A binder for the phage transcriptional regulator AlpA from Alteromonadaceae faces a site of mixed chemistry. The surface is largely helical, and it places small alanines and bulkier leucine and phenylalanine side chains among amides, acids and bases. The problem is to cover the nonpolar part closely without depriving the polar groups of partners.

Target sequence: MTITFSHRVIRRPETLSLIGCSKTTLHYLQKQRLFVKPINIGQRAVGYLEHEVQAIIAARAANQSDSEIRFLVEKLEETRTHSANAFLKSVVQYSLTEKKEFAA

Starting sequence of the 86-residue minibinder: HHQLLKQFKQQAKQALQLLKQAKKQASKEELKEVFVQAILQMTQLFQQILQQLQQQQGKSEEGKELQKELREAFKEFFREAFKIAS

Here is the predicted structure of the unmutated complex.
């Protein structure tokens, strides 16, 4: 088993499939700040960062409240605007400060 | 078997310790970054371990109990992380 951050960009159909909801429901969740807005991926195309989608799904699976999910959504979007450099530095620092136990 | 749950709990404890330290010593901006990193890391670990438990243990009673314990540990982690970062 490998534990890695995913930077995969997924389009709306795959995002809807992962969530298990309709396009209309996704739009409503975004208006309620319960799901992240898409990112621009060029030529007027948009997509979603898979790790953000998975984080929101996991928070739901862990029975987090709407308030807690809104906080997570806000911080996920805020981290996008702070830059890939800050995010990358933080990920490397956490990996280096604690060895992952590689069971089996 | 229970090794995966132990791994999750150990990583969660370490992530929370880093969050508490950042709350006391880091800027508000750095706290936000530590919070997001902790959430992303633990969410990915949670999903990977959950998938592995489902594949290895299936619908057995041990498997159902381990999955329940994992979900509770993640819920506790998320609750504590939210408290520290808010």
């Amino acid at each position: 088993m490998t534990i890695t951050f995913s930077h995969r960009v997924i389009r709306r159909p795959e995002t809807l499939s992962l969530i298990g909801c309709s396009k209309t429901t996704l739009h409503y969740l975004q208006k309620q700040r319960l799901f992240v807005k898409p990112i621009n991926i060029g030529q007027r195309a948009v997509g979603y960062l898979e790790h953000e989608v998975q984080a929101i799904i996991a928070a739901r699976a862990a029975n987090q409240s709407d308030s807690e999910i809104r906080f997570l959504v806000e911080k996920l979007e805020e981290t996008r605007t702070h830059s890939a450099n800050a995010f990358l530095k933080s990920v490397v620092q956490y990996s280096l400060t604690e060895k992952k136990e590689f069971a089996a | 078997h229970h090794q995966l749950l132990k791994q999750f709990k150990q990583q969660a404890k370490q992530a929370l310790q880093l969050l508490k330290q950042a709350k006391k010593q880091a800027s508000k901006e750095e706290l936000k970054e530590v919070f997001v990193q902790a959430i992303l890391q633990m969410t990915q670990l949670f999903q990977q371990i959950l998938q592995q438990l489902q594949q290895q243990q299936g619908k057995s009673e041990e498997g159902k109990e381990l999955q329940k314990e994992l979900r509770e540990a993640f819920k506790e982690f998320f609750r504590e992380a939210f408290k520290i970062a808010s």

All structures and binding effects described here are computed, not measured. Each mutant is compared with the parent sequence, meaning the best design up to that point. The first parent is the starting design, which cannot be placed on the target with confidence.

In the presence of V34L/Q47R, predicted binding to the target appears unaffected. Both mutations lie in binder helix 2, where one lengthens a nonpolar side chain and the other replaces a neutral amide with a positive charge. Neither complex has a reliable geometry, so no contacts can be assigned, and the pair is not retained.

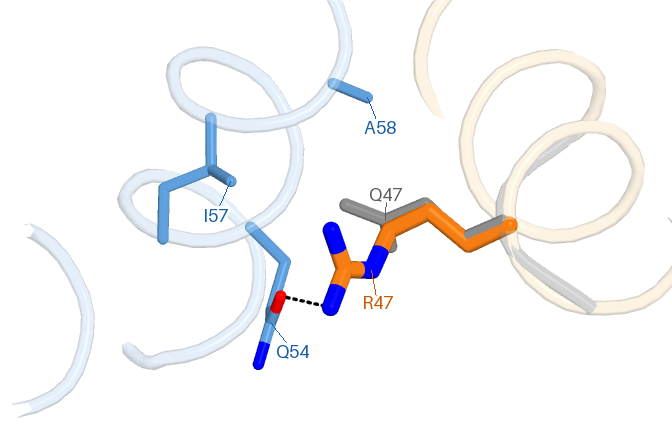
Binder mutation Q47R near target Q54, I57 and A58, with the parent laid onto the mutant's pose; in all close-ups the old side chain is gray, the new one orange and target residues blue. Only one of the repeated predictions is pictured each time, with dashes for its possible hydrogen bonds; only those that persist from model to model count as bonds in the text.

In terms of predicted binding, R71H leaves the binder on par with the parent sequence. A long cation in binder helix 3 becomes a shorter, mostly neutral ring. The binding mode remains undefined, and arginine stays.

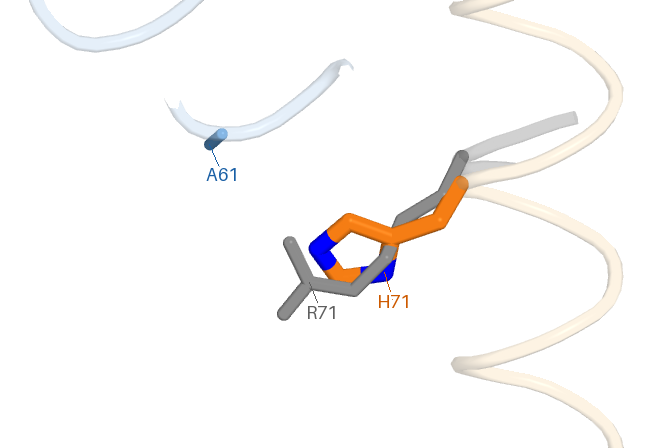
Binder mutation R71H with target A61.

The expected effect of L40Q on affinity is detrimental. The mutation puts a polar amide in place of a leucine in binder helix 2. A loss of nonpolar surface is a plausible cause, although neither model is certain enough to show it. The mutation is discarded.

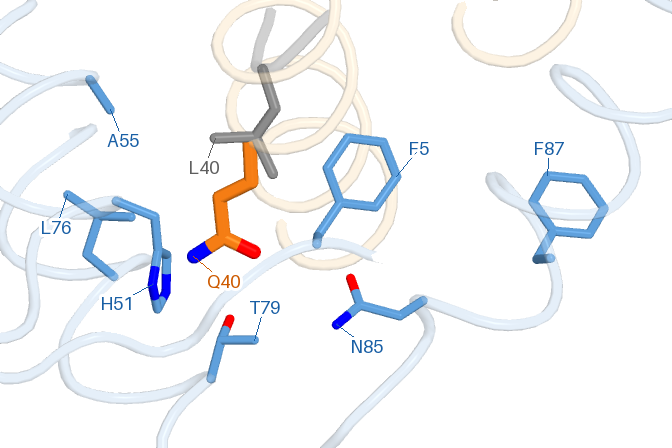
Binder mutation L40Q among target F5, H51, A55, L76 and T79.

Of the parent sequence and the T43E mutant, the better predicted binder is the parent. Glutamate brings extra length and a negative charge to binder helix 2, and either could be costly in a confined space. With both poses unresolved, this remains conjecture. Threonine is kept.

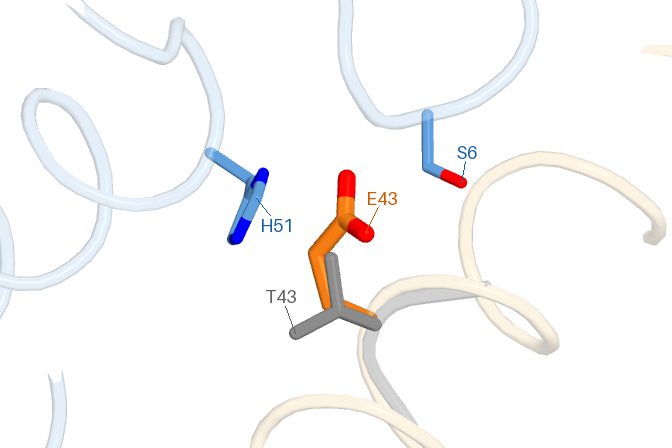
Binder mutation T43E near target S6 and H51, with the parent superposed on the mutant's pose.

For mutant F78G, computed target binding is diminished. Glycine removes an entire aromatic side chain from binder helix 3 and is also a poor helix former. Either change might account for the result, but there are no dependable contacts to decide between them. The parent sequence stands.

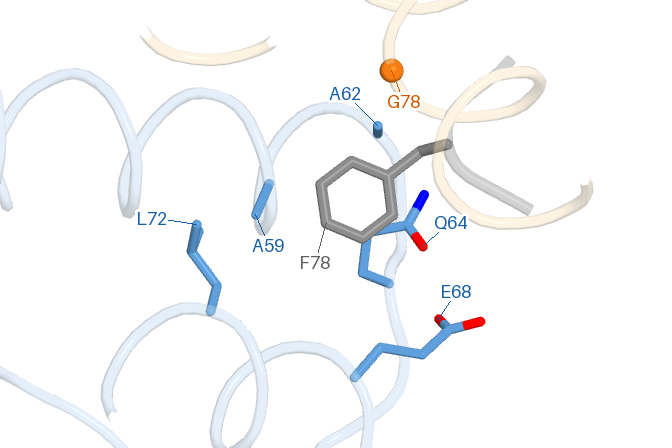
Binder mutation F78G with target A59, A62, Q64, E68 and L72.

The Q10L mutant is predicted to keep about the same affinity. Making this position in binder helix 1 more hydrophobic does not settle the binder on the target, and the mutation is not carried forward.

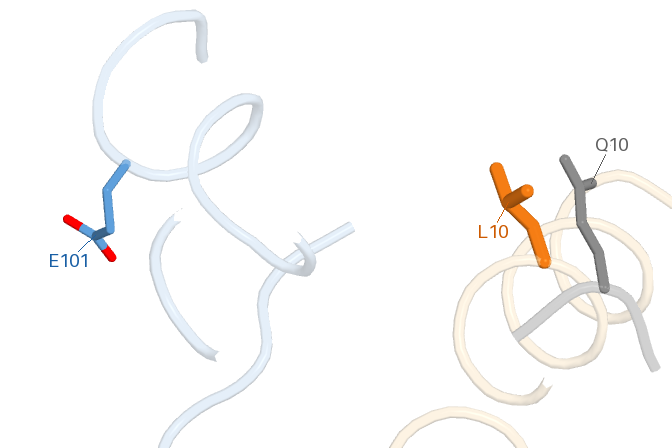
Binder mutation Q10L with target E101.

In the presence of K75R, modelled binding appears greatly enhanced. The complex, uncertain with lysine at this position of binder helix 3, now takes a defined form. Binder R75 hydrogen bonds to the backbone of target N63 and rests against Q64, both in a loop between target helices. Since the charge is unchanged, the gain probably comes from the reach and shape of the flat guanidinium group, which is well suited to donating hydrogen bonds to a backbone carbonyl. The K75R mutant becomes the parent sequence.

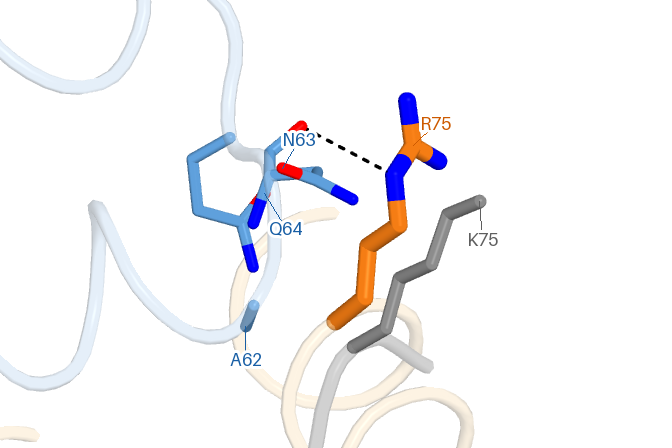
Binder mutation K75R beside target A62, N63 and Q64.

In terms of binding the target, S86Y is predicted to make the binder far inferior to the parent sequence. Serine, the last residue of the binder and just beyond helix 3, touches target F71. Tyrosine could in principle stack on that ring, but the mutant instead loses its defined binding mode. A large, rigid ring may be hard to accommodate at this end of the interface. The mutation is rejected.

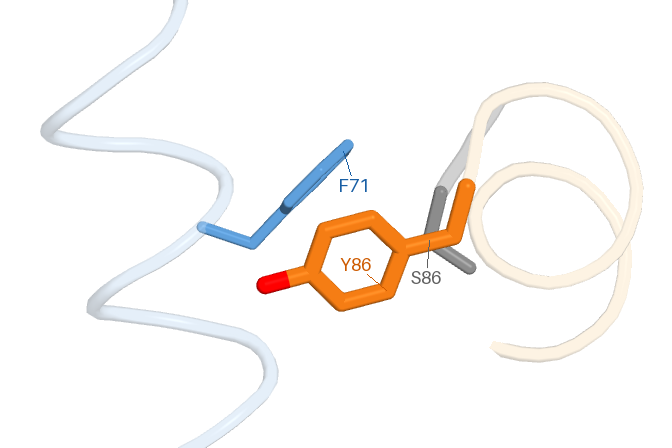
Binder mutation S86Y and target F71, with the mutant laid onto the parent's pose.

The computed effect of V36I on affinity is strongly detrimental. In the parent, V36 of binder helix 2 nestles against target K75, L76 and T79, whereas the isoleucine mutant cannot be positioned reliably. The two side chains differ by only a methylene group, which suggests a closely fitted space with little room to spare. Valine is retained.

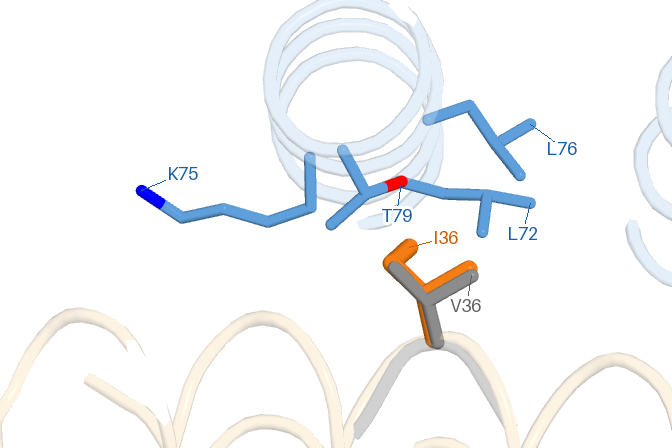
Binder mutation V36I against target L72, K75, L76 and T79, with the mutant superposed on the parent's pose.

Of the parent sequence and the L45W mutant, neither is predicted to be the better binder. Position 45 belongs to binder helix 2, but it makes no persistent contact with the target as either leucine or tryptophan. The added bulk apparently has nothing on the target to engage, and the parent is unchanged.

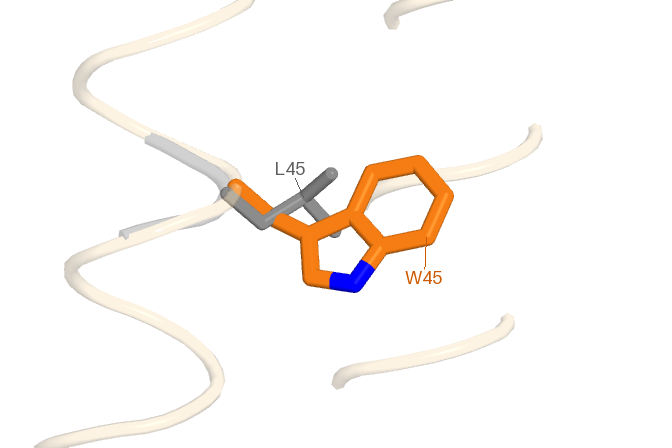
Binder mutation L45W, with the parent laid onto the mutant's pose and no target residue near enough to be drawn.

For mutant K32D, predicted target binding is enhanced. In the parent, K32 of binder helix 2 lies against target K75 and forms a salt bridge with target E78. Aspartate keeps the contact with K75 and now makes its salt bridge with that lysine. The exchange is imperfect, because D32 is close to the like charge of target E78, and binder K28 now approaches target K75. Pairing with the lysine that this position already touches seems to outweigh those repulsions. K32D joins K75R in the parent sequence.

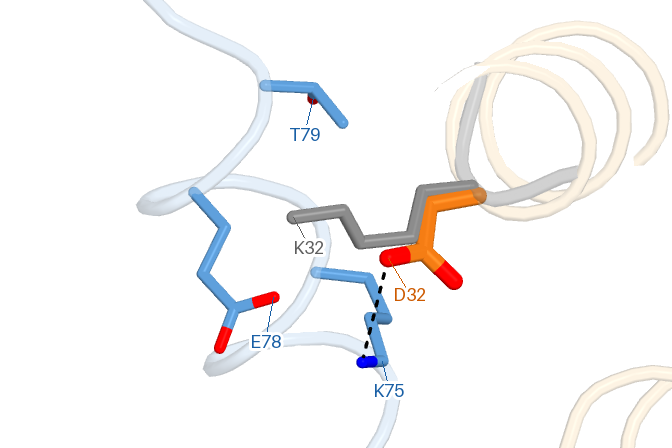
Binder mutation K32D with target K75, E78 and T79, the parent being superposed on the mutant's pose.

The L40G mutant is expected to lose affinity. Binder L40 makes contact with target F5 and H51, and glycine reaches neither. The binder shifts, so that its T43 leaves target A55 and its F78 leaves target E68, while its R75 picks up a contact with target A62. Together with L40Q, this suggests that position 40 needs a side chain that is both substantial and nonpolar. Leucine stays.

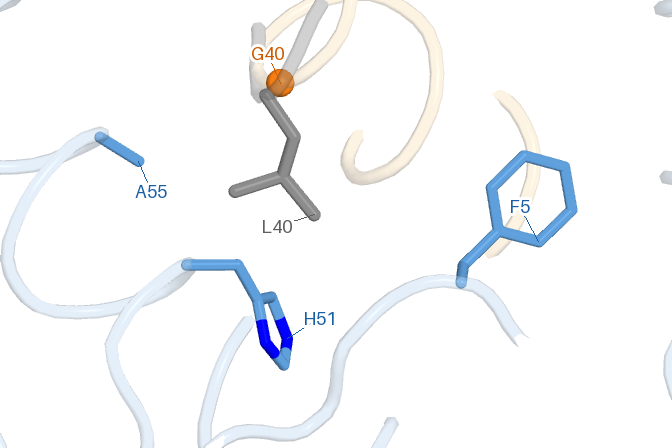
Binder mutation L40G with target F5, H51 and A55.

In the presence of A22W, computed binding appears essentially unaffected. The alanine in binder helix 1 has no lasting target contact, whereas tryptophan reaches target L88. The pose moves, bringing binder E30 and E33 against L88 as well, and binder L18 against target V92. These additional contacts toward the target's C-terminus yield no net benefit, for reasons the contacts themselves do not reveal. The mutation is not adopted.

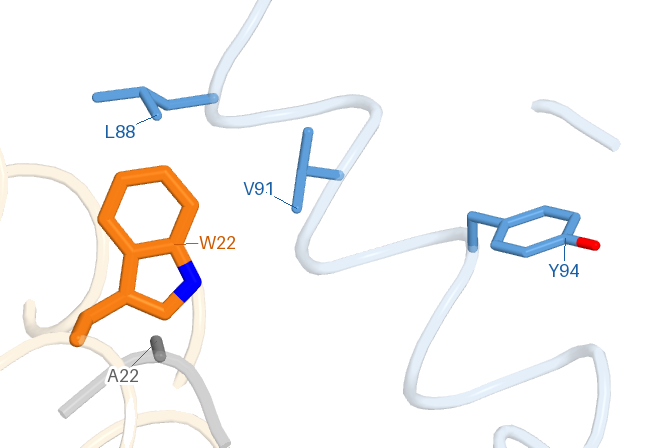
Binder mutation A22W near target L88, V91 and Y94.

In terms of modelled binding, F35M makes the binder markedly inferior to the parent sequence. F35 of binder helix 2 spans target F71, L72 and K75, and methionine retains only K75. As the pose shifts, binder V36 separates from target L76, binder F78 from target E68, and binder A85 from target F71. The broad, rigid ring probably helps seat both helices 2 and 3 in a way that a flexible chain cannot, even a hydrophobic one. Phenylalanine is kept.

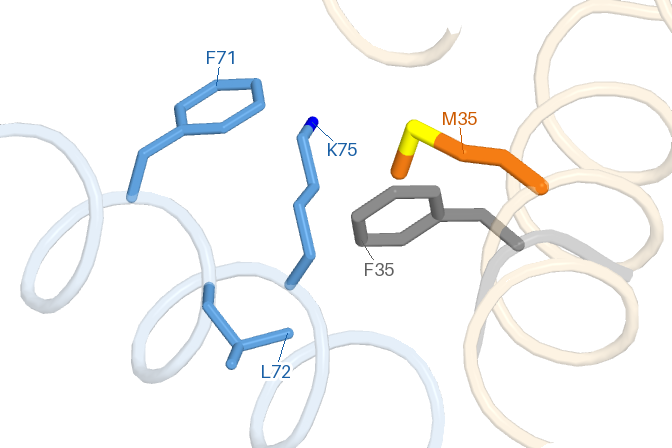
Binder mutation F35M against target F71, L72 and K75.

The predicted effect of Q47R/S86Q on affinity is strongly beneficial. In binder helix 2, R47 preserves the hydrogen bond that glutamine made to target Q54 and also lies along that residue. At the binder's C-terminus, Q86 touches target F71 as serine did, its flexible side chain perhaps fitting where tyrosine would not. Elsewhere, binder R75 gains a backbone hydrogen bond with target Q64. Neither mutation is examined alone, so the credit cannot be divided. Q47R brought no gain alongside V34L, but that was in a background without a defined binding mode. Both Q47R and S86Q enter the parent sequence.

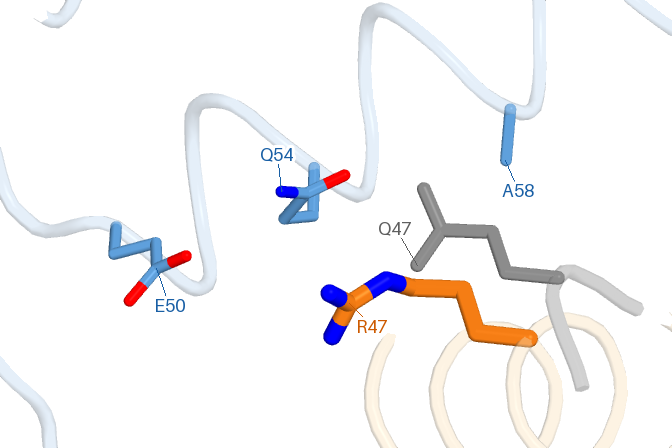
Binder mutation Q47R with target E50, Q54 and A58.

Between the parent sequence and the F82Y mutant, the prediction favors neither. Either ring at this position in binder helix 3 lies against target E68 and F71. The shared aromatic surface presumably supplies the contact, and the added hydroxyl finds no new partner. The parent keeps phenylalanine.

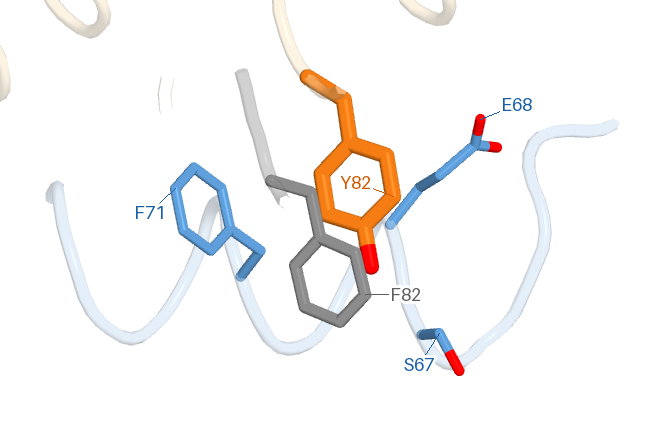
Binder mutation F82Y beside target S67, E68 and F71.

For mutant Q41F, expected target binding is diminished. Glutamine at this position of binder helix 2 does not consistently meet the target, whereas phenylalanine contacts I3 and F5 near the target's N-terminus and L96 and T97 near its C-terminus. The pose also shifts. Reaching these residues may compromise the fit of the main site, although the contacts alone do not explain the loss. The mutation is discarded.

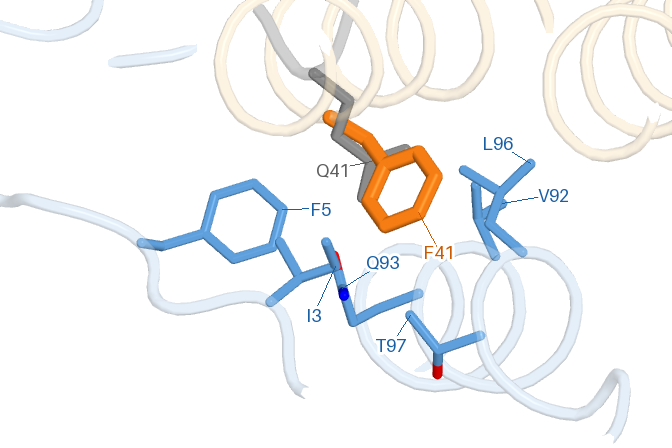
Binder mutation Q41F among target I3, F5, V92, Q93, L96 and T97.

The best design overall is K32D/Q47R/K75R/S86Q. It is predicted to bind far better than the starting design, and its interface is modelled with confidence.

Final sequence: HHQLLKQFKQQAKQALQLLKQAKKQASKEELDEVFVQAILQMTQLFRQILQQLQQQQGKSEEGKELQKELREAFREFFREAFKIAQ

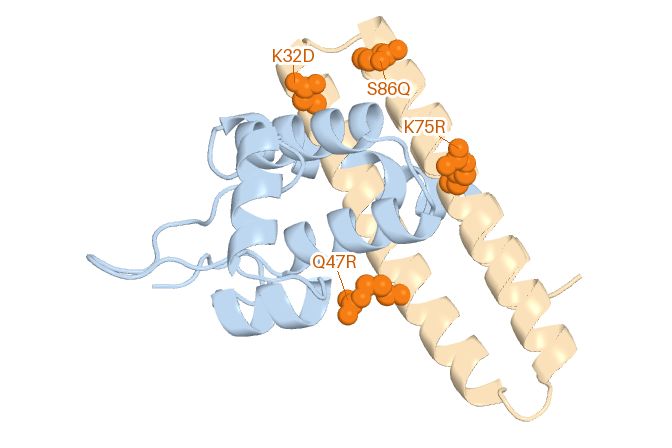
The whole final complex, with the target in pale blue, the binder in pale orange and the side chains that differ from the start as orange spheres.

For this target, the predictions favor a closely fitted nonpolar face formed by binder helices 2 and 3. It calls for an aromatic ring at binder position 35 against target F71, L72 and K75, a compact valine at 36 against target K75, L76 and T79, and a leucine at 40 against target H51. Binder F78 covers target A59, Q64, E68 and L72, and either phenylalanine or tyrosine serves at binder position 82, over target E68 and F71. Binder T43 sits against target Q54 and A55. Binder I39 meets target L72, and binder F46 and F74 cover target A58, with F74 extending to A62, although these three are not tested by mutation.

Around this face, the predictions favor polar side chains with specific partners. These are arginine at binder position 75 for the target's N63 and Q64 loop, aspartate at binder position 32 for target K75, and, as a pair, arginine at 47 for target Q54 with glutamine at 86 beside target F71. They argue against enlarging binder V36, replacing the ring of F35 or F78, making L40 polar or removing its side chain, placing glutamate at 43, and introducing tyrosine at 86 or phenylalanine at 41. Added hydrophobic bulk away from the main face, at binder position 22 or 45, offers no predicted advantage.